# A nanobody interface with RatA

The target is the ribosome association toxin RatA from Chloroflexota, possibly a single domain of it: MYTLQYERVIQAPPDVVWAVISDVERYAEYAPNLSKAVKTSDSTTPTRTCWDTDGRSWNEACVMWEEGEGYAYLVDTTPGDYPYPVTQLKGTWTMQPRQDGVLVTMRFDMTFKYPVPIAWLLFRLGARGFYKTIAELMDNWEAEMLKRARLRRAA

The starting nanobody, numbered sequentially along its chain, is: QVQLQESGGGLVQPGGSLRLSCAASGLTDSIYIMSWYRQAPGKERELVATTLNSYSSQQYADSVKGRFTISRDNAKNTVSLQMNSLKPEDTAVYYCNLLLFRGGRTDTYWGQGTQVTVSS

The two are predicted to dock like this:
């Protein structure tokens, strides 16, 4: 099991932060590696489909939702055309109000489909590019949060 | 298209040496992992040695440490496995594997295998 975690303190009201991060269908507007994300079920196990920028798609299931606090998606890696070398991938997005702003955390837990020596090499190879992607996602989220906060103050 | 050509297998007595070679063709300017696997009769395929083309990052199965050495020639896109102090339990079909890494994705390629037999 390998873990990547990224966090940032955002200078925006907690309800603005939650409104942006919880809009899971607009996730692809902020994530530079995705072109589209669409909710596909509102059942007891809500799902969404994501497309990467090369047009490959996969399904994800919401496995945790705590209103105003966070959510988690478990990726369905079982289709034979799933593009990444993982057998398990879980993303967790949380926020925590603090005195210095709102702490937003993204955590990704993964297992690779290769033996441990190769899994470790793949993890090292991918980590820098992965951190660049989630830092850009956070930049885009922060820009939207700050924009909404400014517009609300001016109104 | 990426293709792998293995060579260097054969019959050797216990304590002897063999050198396996795997040449990759059809590669572009990419990061890749080259590995040797082996499969003995009635057993599952197991990783023997692996290396990354960009860094010195050789890894070995415990059963071959100190006896086997993986090396690469990036100019020829070739990896070699020097096998010393061979034992009968090293008898297997040895497979070259190449794993291309691009944008977080992997593509996997296998050689056809080369037989190594260690017998007195």
């Amino acid at each position: 099991m390998y873990t990547l975690q990224y966090e940032r303190v955002i200078q925006a009201p907690p309800d603005v932060v939650w409104a942006v991060i919880s809009d899971v269908e607009r996730y692809a507007e902020y994530a530079p590696n995705l072109s589209k994300a669409v909710k596909t079920s509102d059942s007891t196990t809500p799902t969404r489909t994501c497309w990467d920028t090369d047009g490959r798609s996969w399904n994800e299931a919401c496995v945790m939702w705590e209103e105003g606090e966070g959510y988690a998606y478990l990726v369905d890696t079982t289709p034979g055309d799933y593009p990444y070398p993982v057998t398990q991938l879980k993303g967790t997005w949380t926020m925590q109000p603090r005195q210095d702003g709102v702490l937003v955390t993204m955590r990704f837990d993964m297992t690779f489909k290769y033996p441990v020596p190769i899994a470790w090499l793949l993890f090292r190879l991918g980590a820098r590019g992965f951190y660049k992607t989630i830092a850009e996602l956070m930049d885009n989220w922060e820009a939207e949060m700050l924009k909404r906060a400014r517009l609300r103050r001016a109104a | 298209q990426v293709q792998l050509q293995e060579s260097g297998g054969g019959l050797v007595q216990p304590g002897g040496s063999l050198r396996l070679s795997c040449a990759a063709s059809g590669l572009t300017d990419s990061i890749y992992i080259m590995s040797w696997y082996r499969q003995a009769p009635g057993k599952e395929r197991e990783l023997v040695a692996t290396t990354l083309n960009s860094y010195s990052s050789q890894q070995y199965a415990d059963s071959v440490k100190g006896r086997f050495t993986i090396s690469r020639d990036n100019a020829k896109n070739t990896v070699s496995l020097q096998m010393n102090s061979l034992k009968p339990e090293d008898t297997a079909v040895y497979y070259c594997n190449l794993l291309l890494f691009r944008g977080g994705r992997t593509d996997t390629y296998w050689g056809q295998g080369t037989q190594v037999t260690v017998s007195s």

All structures and effects described here are computed predictions, plausible but untested by experiment.

## CDR3 and its neighbors

The first mutant combines G104L and T106I in the nanobody's CDR3. G104 grazes the target's Y84 and P85, while T106 rests against P85 and L122 and hydrogen-bonds to Y114. Predicted binding is weaker than that of the baseline, meaning the best design so far, here the starting one. No reliable pose emerges, so the cause is uncertain, but the loop may need glycine's flexibility or lack room for larger side chains.

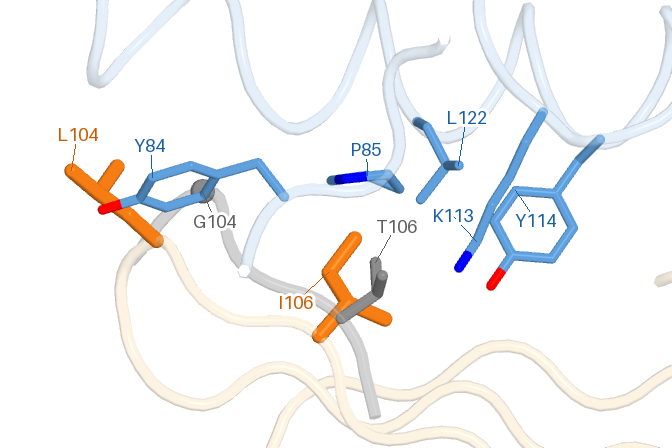
T106I and G104L near the target's Y84, P85, Y114 and L122, with old side chains gray, new ones orange and target residues blue. These views use one predicted model apiece and draw its polar contacts as dashes; the text goes by what most predictions agree on, which may be fewer bonds.

Next come S35Y and L99W. The binder's S35 brushes the target's I118, and L99 lies against Y114. Modelled binding after these substitutions is far worse than the baseline's, with no dependable placement on the target. Either large ring could crowd this patch.

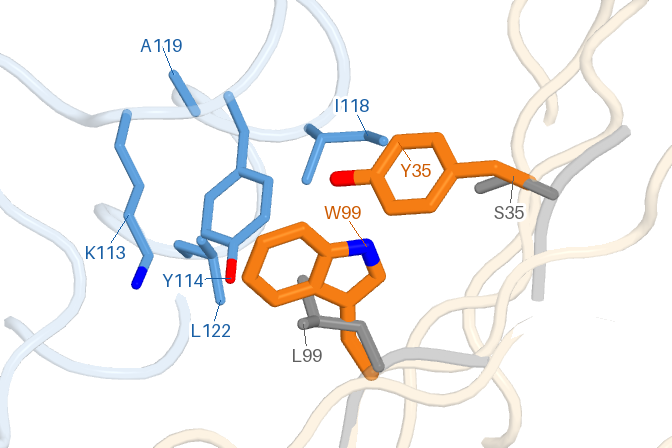
L99W and S35Y beside the target's Y114, I118 and L122.

G104A and T106L revisit the glycine near the target's Y84 and the threonine touching P85, Y114 and L122. Predicted recognition is poorer than in the baseline, and the pose is unresolved. Even a methyl group may be unwelcome at 104, though leucine at 106 could equally be responsible.

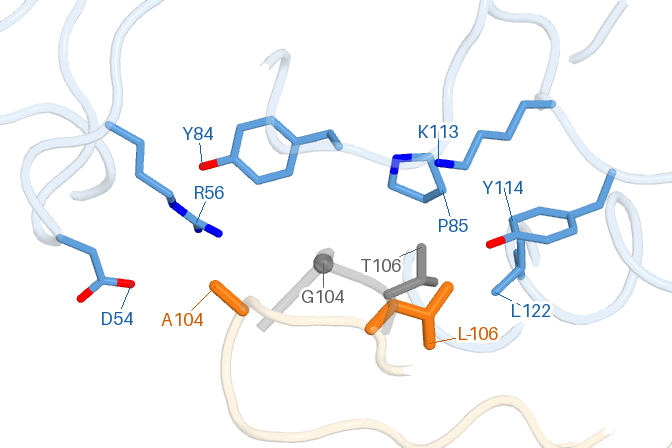
T106L and G104A with the target's Y84, P85, Y114 and L122.

Another mutant carries Y32N, R102S and T106V. Of the replaced residues, only T106, with its hydrogen bond to Y114, touches the target steadily. Computed binding is on par with the baseline's, which stays in place. Valine, shaped much like threonine, keeps the packing on P85 and L122 without the hydrogen bond, suggesting that this bond is dispensable. N32 and S102 make no lasting contact.

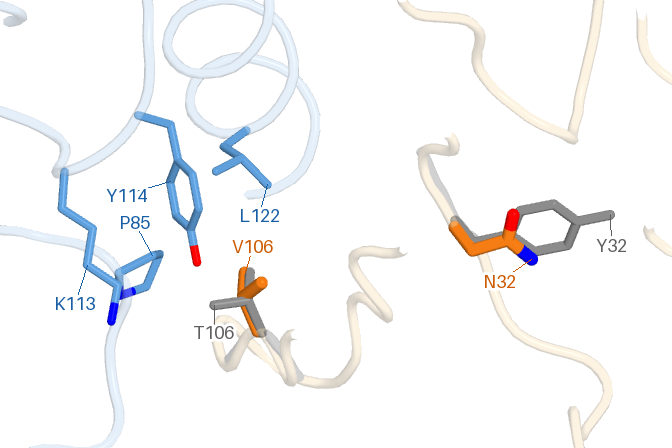
T106V and Y32N, shown with the target's P85, Y114 and L122.

## CDR1, CDR2 and CDR3 along the target's helix and loops

L52F replaces a CDR2 leucine resting on the target's L125, and G104Y replaces the glycine by Y84 and P85. Binding is predicted to be far worse than the baseline's. With no trustworthy pose, crowding by either ring is only a guess, although G104 has now been altered in each of several unsuccessful mutants.

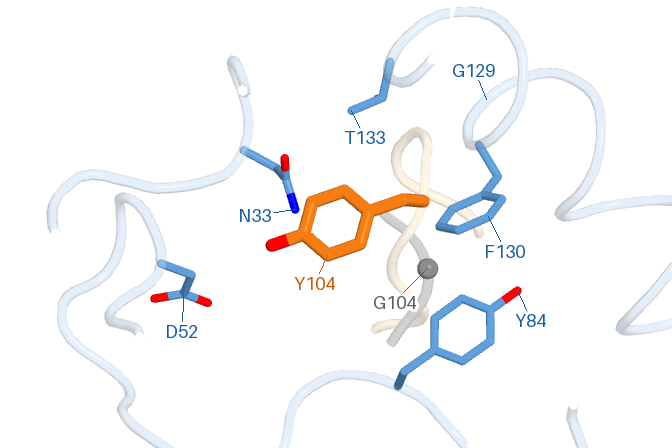
G104Y amid the target's N33, D52, Y84 and F130.

T50D and S57H both alter CDR2, where T50 leans on the target's I118 and S57 skims L121. Modelled recognition is much poorer than in the baseline, and no convincing complex forms. Burying aspartate's charge against isoleucine would be costly, but the histidine may also contribute.

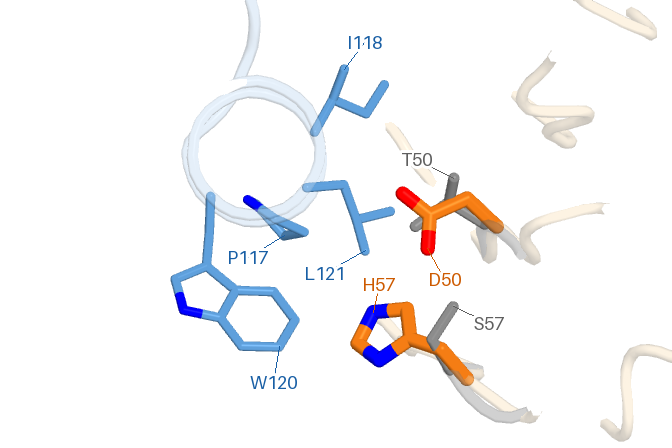
S57H and T50D facing the target's P117, I118, W120 and L121.

Consider I31F with R105W. The binder's I31 touches the target's L125, while R105 forms salt bridges with the target's D52 and D54 and lies against D54, P83 and Y84. Predicted binding is far weaker than the baseline's. The model finds no credible pose, so added bulk cannot be separated from lost charge as a cause.

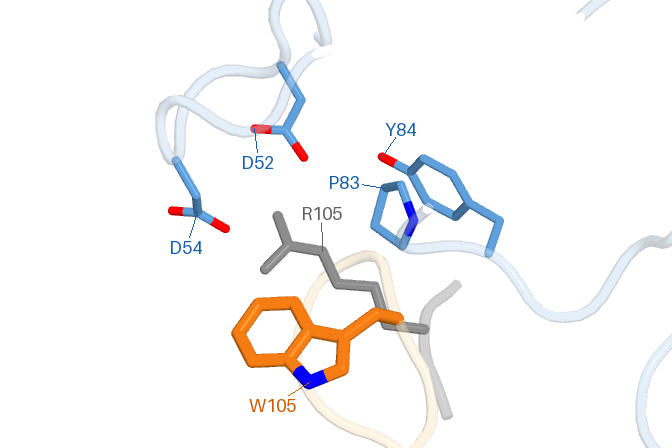
R105W near the target's D52, D54, P83 and Y84.

I31V and F101L trim two binder side chains that meet the target's L125, with F101 also covering L122. Computed binding roughly matches the baseline's, and neither substitution is kept. V31 only grazes L125, and L101 retains L122. Elsewhere, T50 gains P117 and Q59 gains W120, while R105 loses its salt bridge to the target's D52. These shifts may offset one another, and the ring at 101 seems unnecessary.

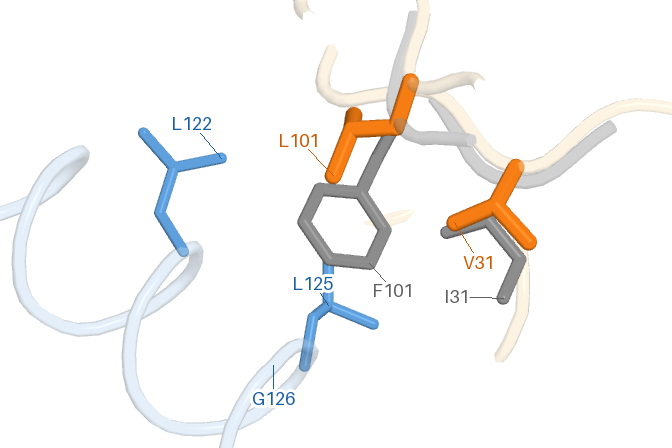
F101L and I31V against the target's L122, L125 and G126.

F101L now appears with S57E and R105A. Beforehand, F101 covers the target's L122 and L125, S57 skims L121, and R105 pairs with the target's D52 and D54. Predicted recognition improves, and all three substitutions enter the baseline. E57 hydrogen-bonds to W120 and forms a salt bridge with R124, L101 keeps both leucine contacts, and A105 fits against the target's R56, P83 and Y84. Glutamate plausibly complements the helix's positive charge, while alanine avoids placing another arginine near R56. No single substitution can claim the gain.

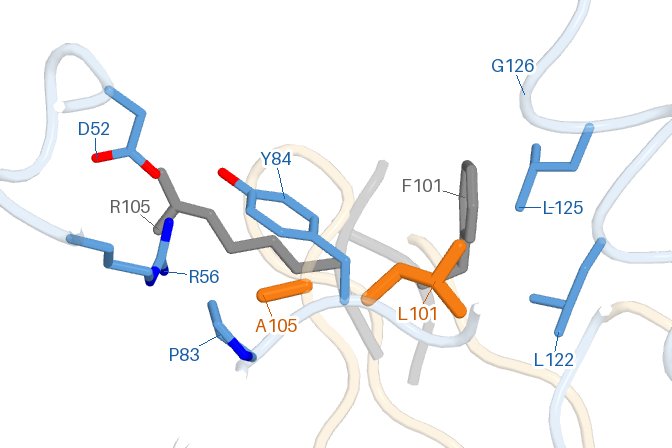
R105A and F101L with the target's R56, P83, Y84, L122 and L125.

Y55M and Q59L return to CDR2. Y55 has no steady contact, whereas Q59 lies on the target's P117, W120 and L121. Modelled binding is stronger than the baseline's, so both are carried forward. M55 lightly touches R124 and R128, and L59 rests on P117 and L121. Leucine probably suits this nonpolar surface better than glutamine's amide, although methionine's share is unknown.

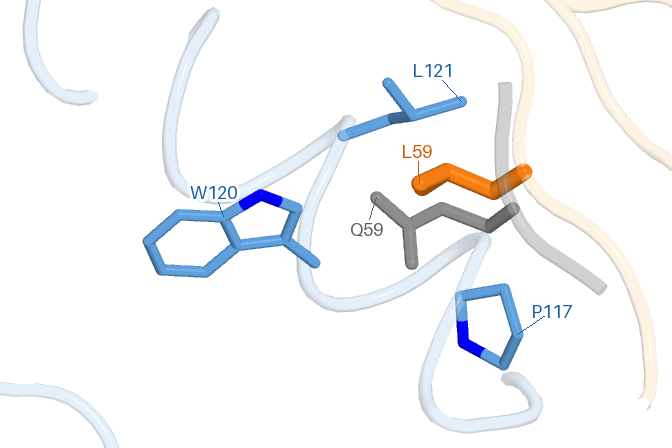
Q59L beside the target's P117, W120 and L121.

## CDR3 between the target's Y114 and R56

The next mutant has L99W, R102K and A105E. L99 contacts the target's Y114, and A105 contacts R56, P83 and Y84. R102 makes a backbone hydrogen bond with R56, despite their neighboring positive charges. Predicted binding is far worse than the baseline's, with no reliable pose. Tryptophan may again be too large, or glutamate may be repelled by the target's nearby aspartates.

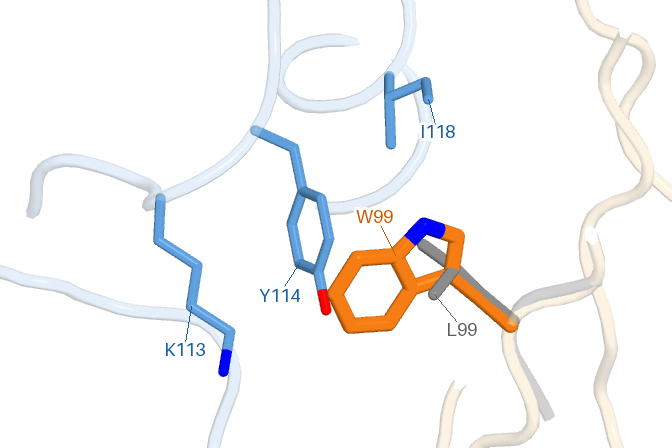
L99W near the target's K113, Y114 and I118.

L99W is also tested with L101I and G103L. The binder's L99 meets the target's Y114, L101 covers L122 and L125, and G103 brushes Y84. Computed recognition is much poorer than in the baseline, and the placement is uncertain. Every mutant containing W99 fares badly with different partners, which implicates tryptophan without isolating it.

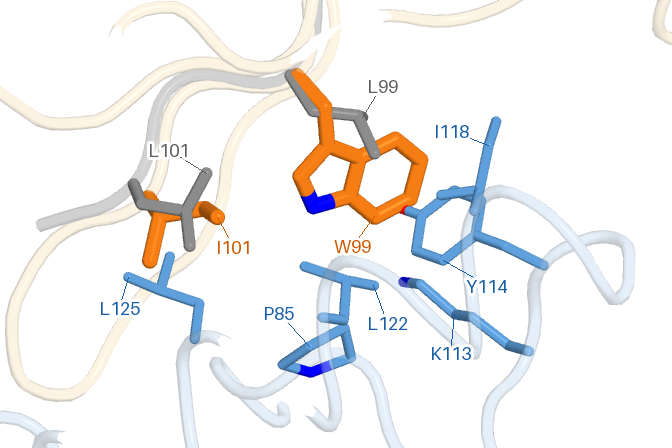
L99W and L101I with the target's Y114, I118, L122 and L125.

L99T shrinks the residue on the target's Y114, while R102E reverses the charge of the residue bonded to R56. Predicted binding is weaker than the baseline's. T99 and E102 barely reach those partners, and A105 loses R56, although T106 regains its hydrogen bond to Y114. Reversing a charge does not guarantee a salt bridge. Together with the tryptophan mutants, this suggests that leucine is about the size position 99 needs.

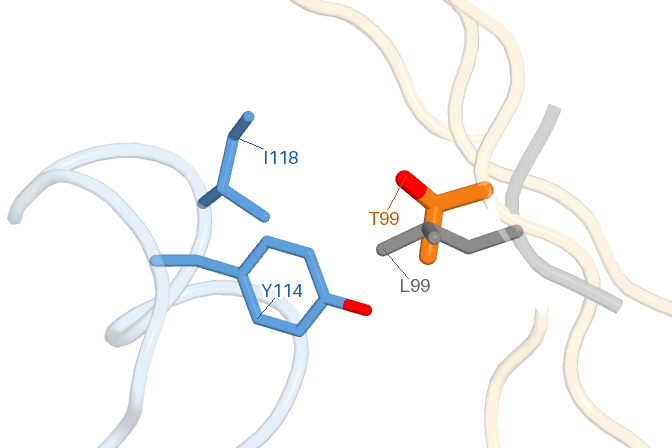
L99T beside the target's Y114 and I118.

R102S and A105R change the arginine bonded to the target's R56 and the alanine touching R56, P83 and Y84. Modelled binding is worse than the baseline's. S102 has no steady contact, and R105 sits against R56 and P83 without recovering its original salt bridges. T106 also loses a backbone hydrogen bond with P83. Since R102S was tolerated in an earlier combination, repulsion between R105 and R56 is a plausible cause, though R102 has since gained a contact of its own.

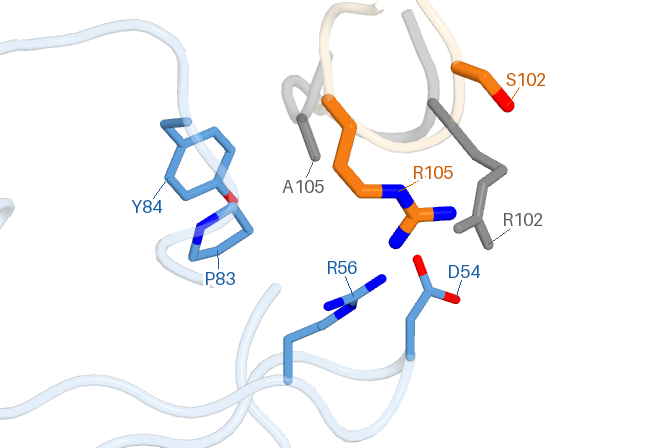
A105R and R102S near the target's D54, R56, P83 and Y84.

## The contacts around the target's L121, L125 and P85

L52D and T106V come next. The binder's L52 now rests on the target's L121, while T106 touches P85 and shares a backbone hydrogen bond with P83. Predicted recognition improves over the baseline, and both substitutions are adopted. V106 preserves those contacts, and its nonpolar side chain should suit proline. The binder's D52 lies against L125, I33 gains L125, and M55 settles onto R124 and L125. Aspartate beside leucine is not an obvious advantage, so its own contacts do not explain the gain, but a shorter side chain may let its neighbors approach.

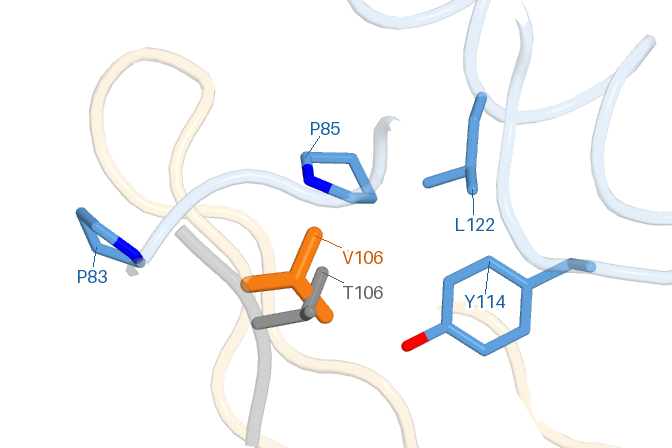
T106V with the target's P83, P85, Y114 and L122.

I33Y, L101M and G104P change the isoleucine spanning the target's L121, L122 and L125, the leucine on L122 and L125, and the glycine near Y84 and P85. Computed binding is far weaker than the baseline's, and no dependable pose results. Tyrosine could crowd the helix or proline distort CDR3, while methionine's effect remains unknown.

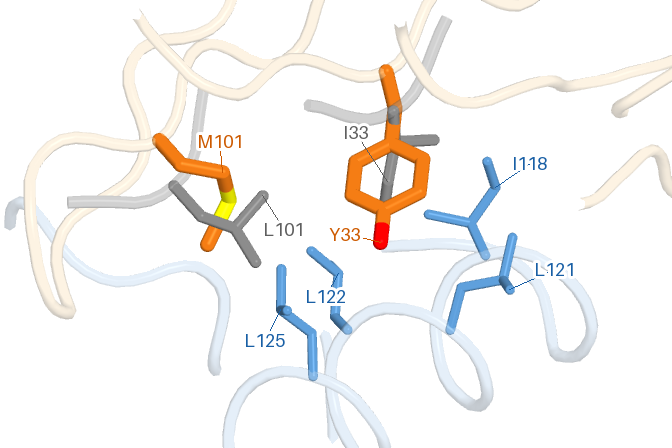
I33Y and L101M facing the target's I118, L121, L122 and L125.

## What the target wants from a binder

The best design carries L52D, Y55M, S57E, Q59L, F101L, R105A and T106V. It is predicted to bind far better than the starting nanobody, and its interface is modelled with moderate confidence.

Its sequence is: QVQLQESGGGLVQPGGSLRLSCAASGLTDSIYIMSWYRQAPGKERELVATTDNSMSEQLYADSVKGRFTISRDNAKNTVSLQMNSLKPEDTAVYYCNLLLLRGGAVDTYWGQGTQVTVSS

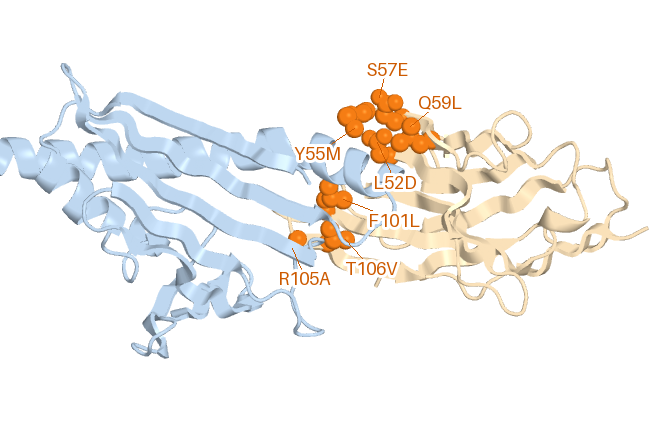
The final complex, with the target pale blue, the binder pale orange and side chains that differ from the start as orange spheres.

The predictions favor moderately sized, nonpolar side chains along the target's helix from P117 to L125. The binder's I31, I33 and L101 cover its leucines, L59 meets P117, W120 and L121, and Y37, L47 and T50 surround I118. Alongside them, the model favors aspartate at 52, methionine at 55 and glutamate at 57. In the final complex, E57 lies against W120 and L121, and its earlier salt bridge is no longer evident.

At the target's loops, the predictions favor leucine at binder position 99 against Y114, alanine at 105 against P83 and Y84, and valine at 106 against P85, with its backbone bonded to P83. Charge pairing comes from the binder's R102 with the target's D54 and the binder's D107 with R56, although R102 remains close to that arginine.

The results argue against replacing G104, putting tryptophan or threonine at 99, charging 50 or 105, and adding aromatic bulk at 31, 33, 35, 52 or 105. Because every mutant combines substitutions, these preferences are inferences from combinations, and none is established for a single residue.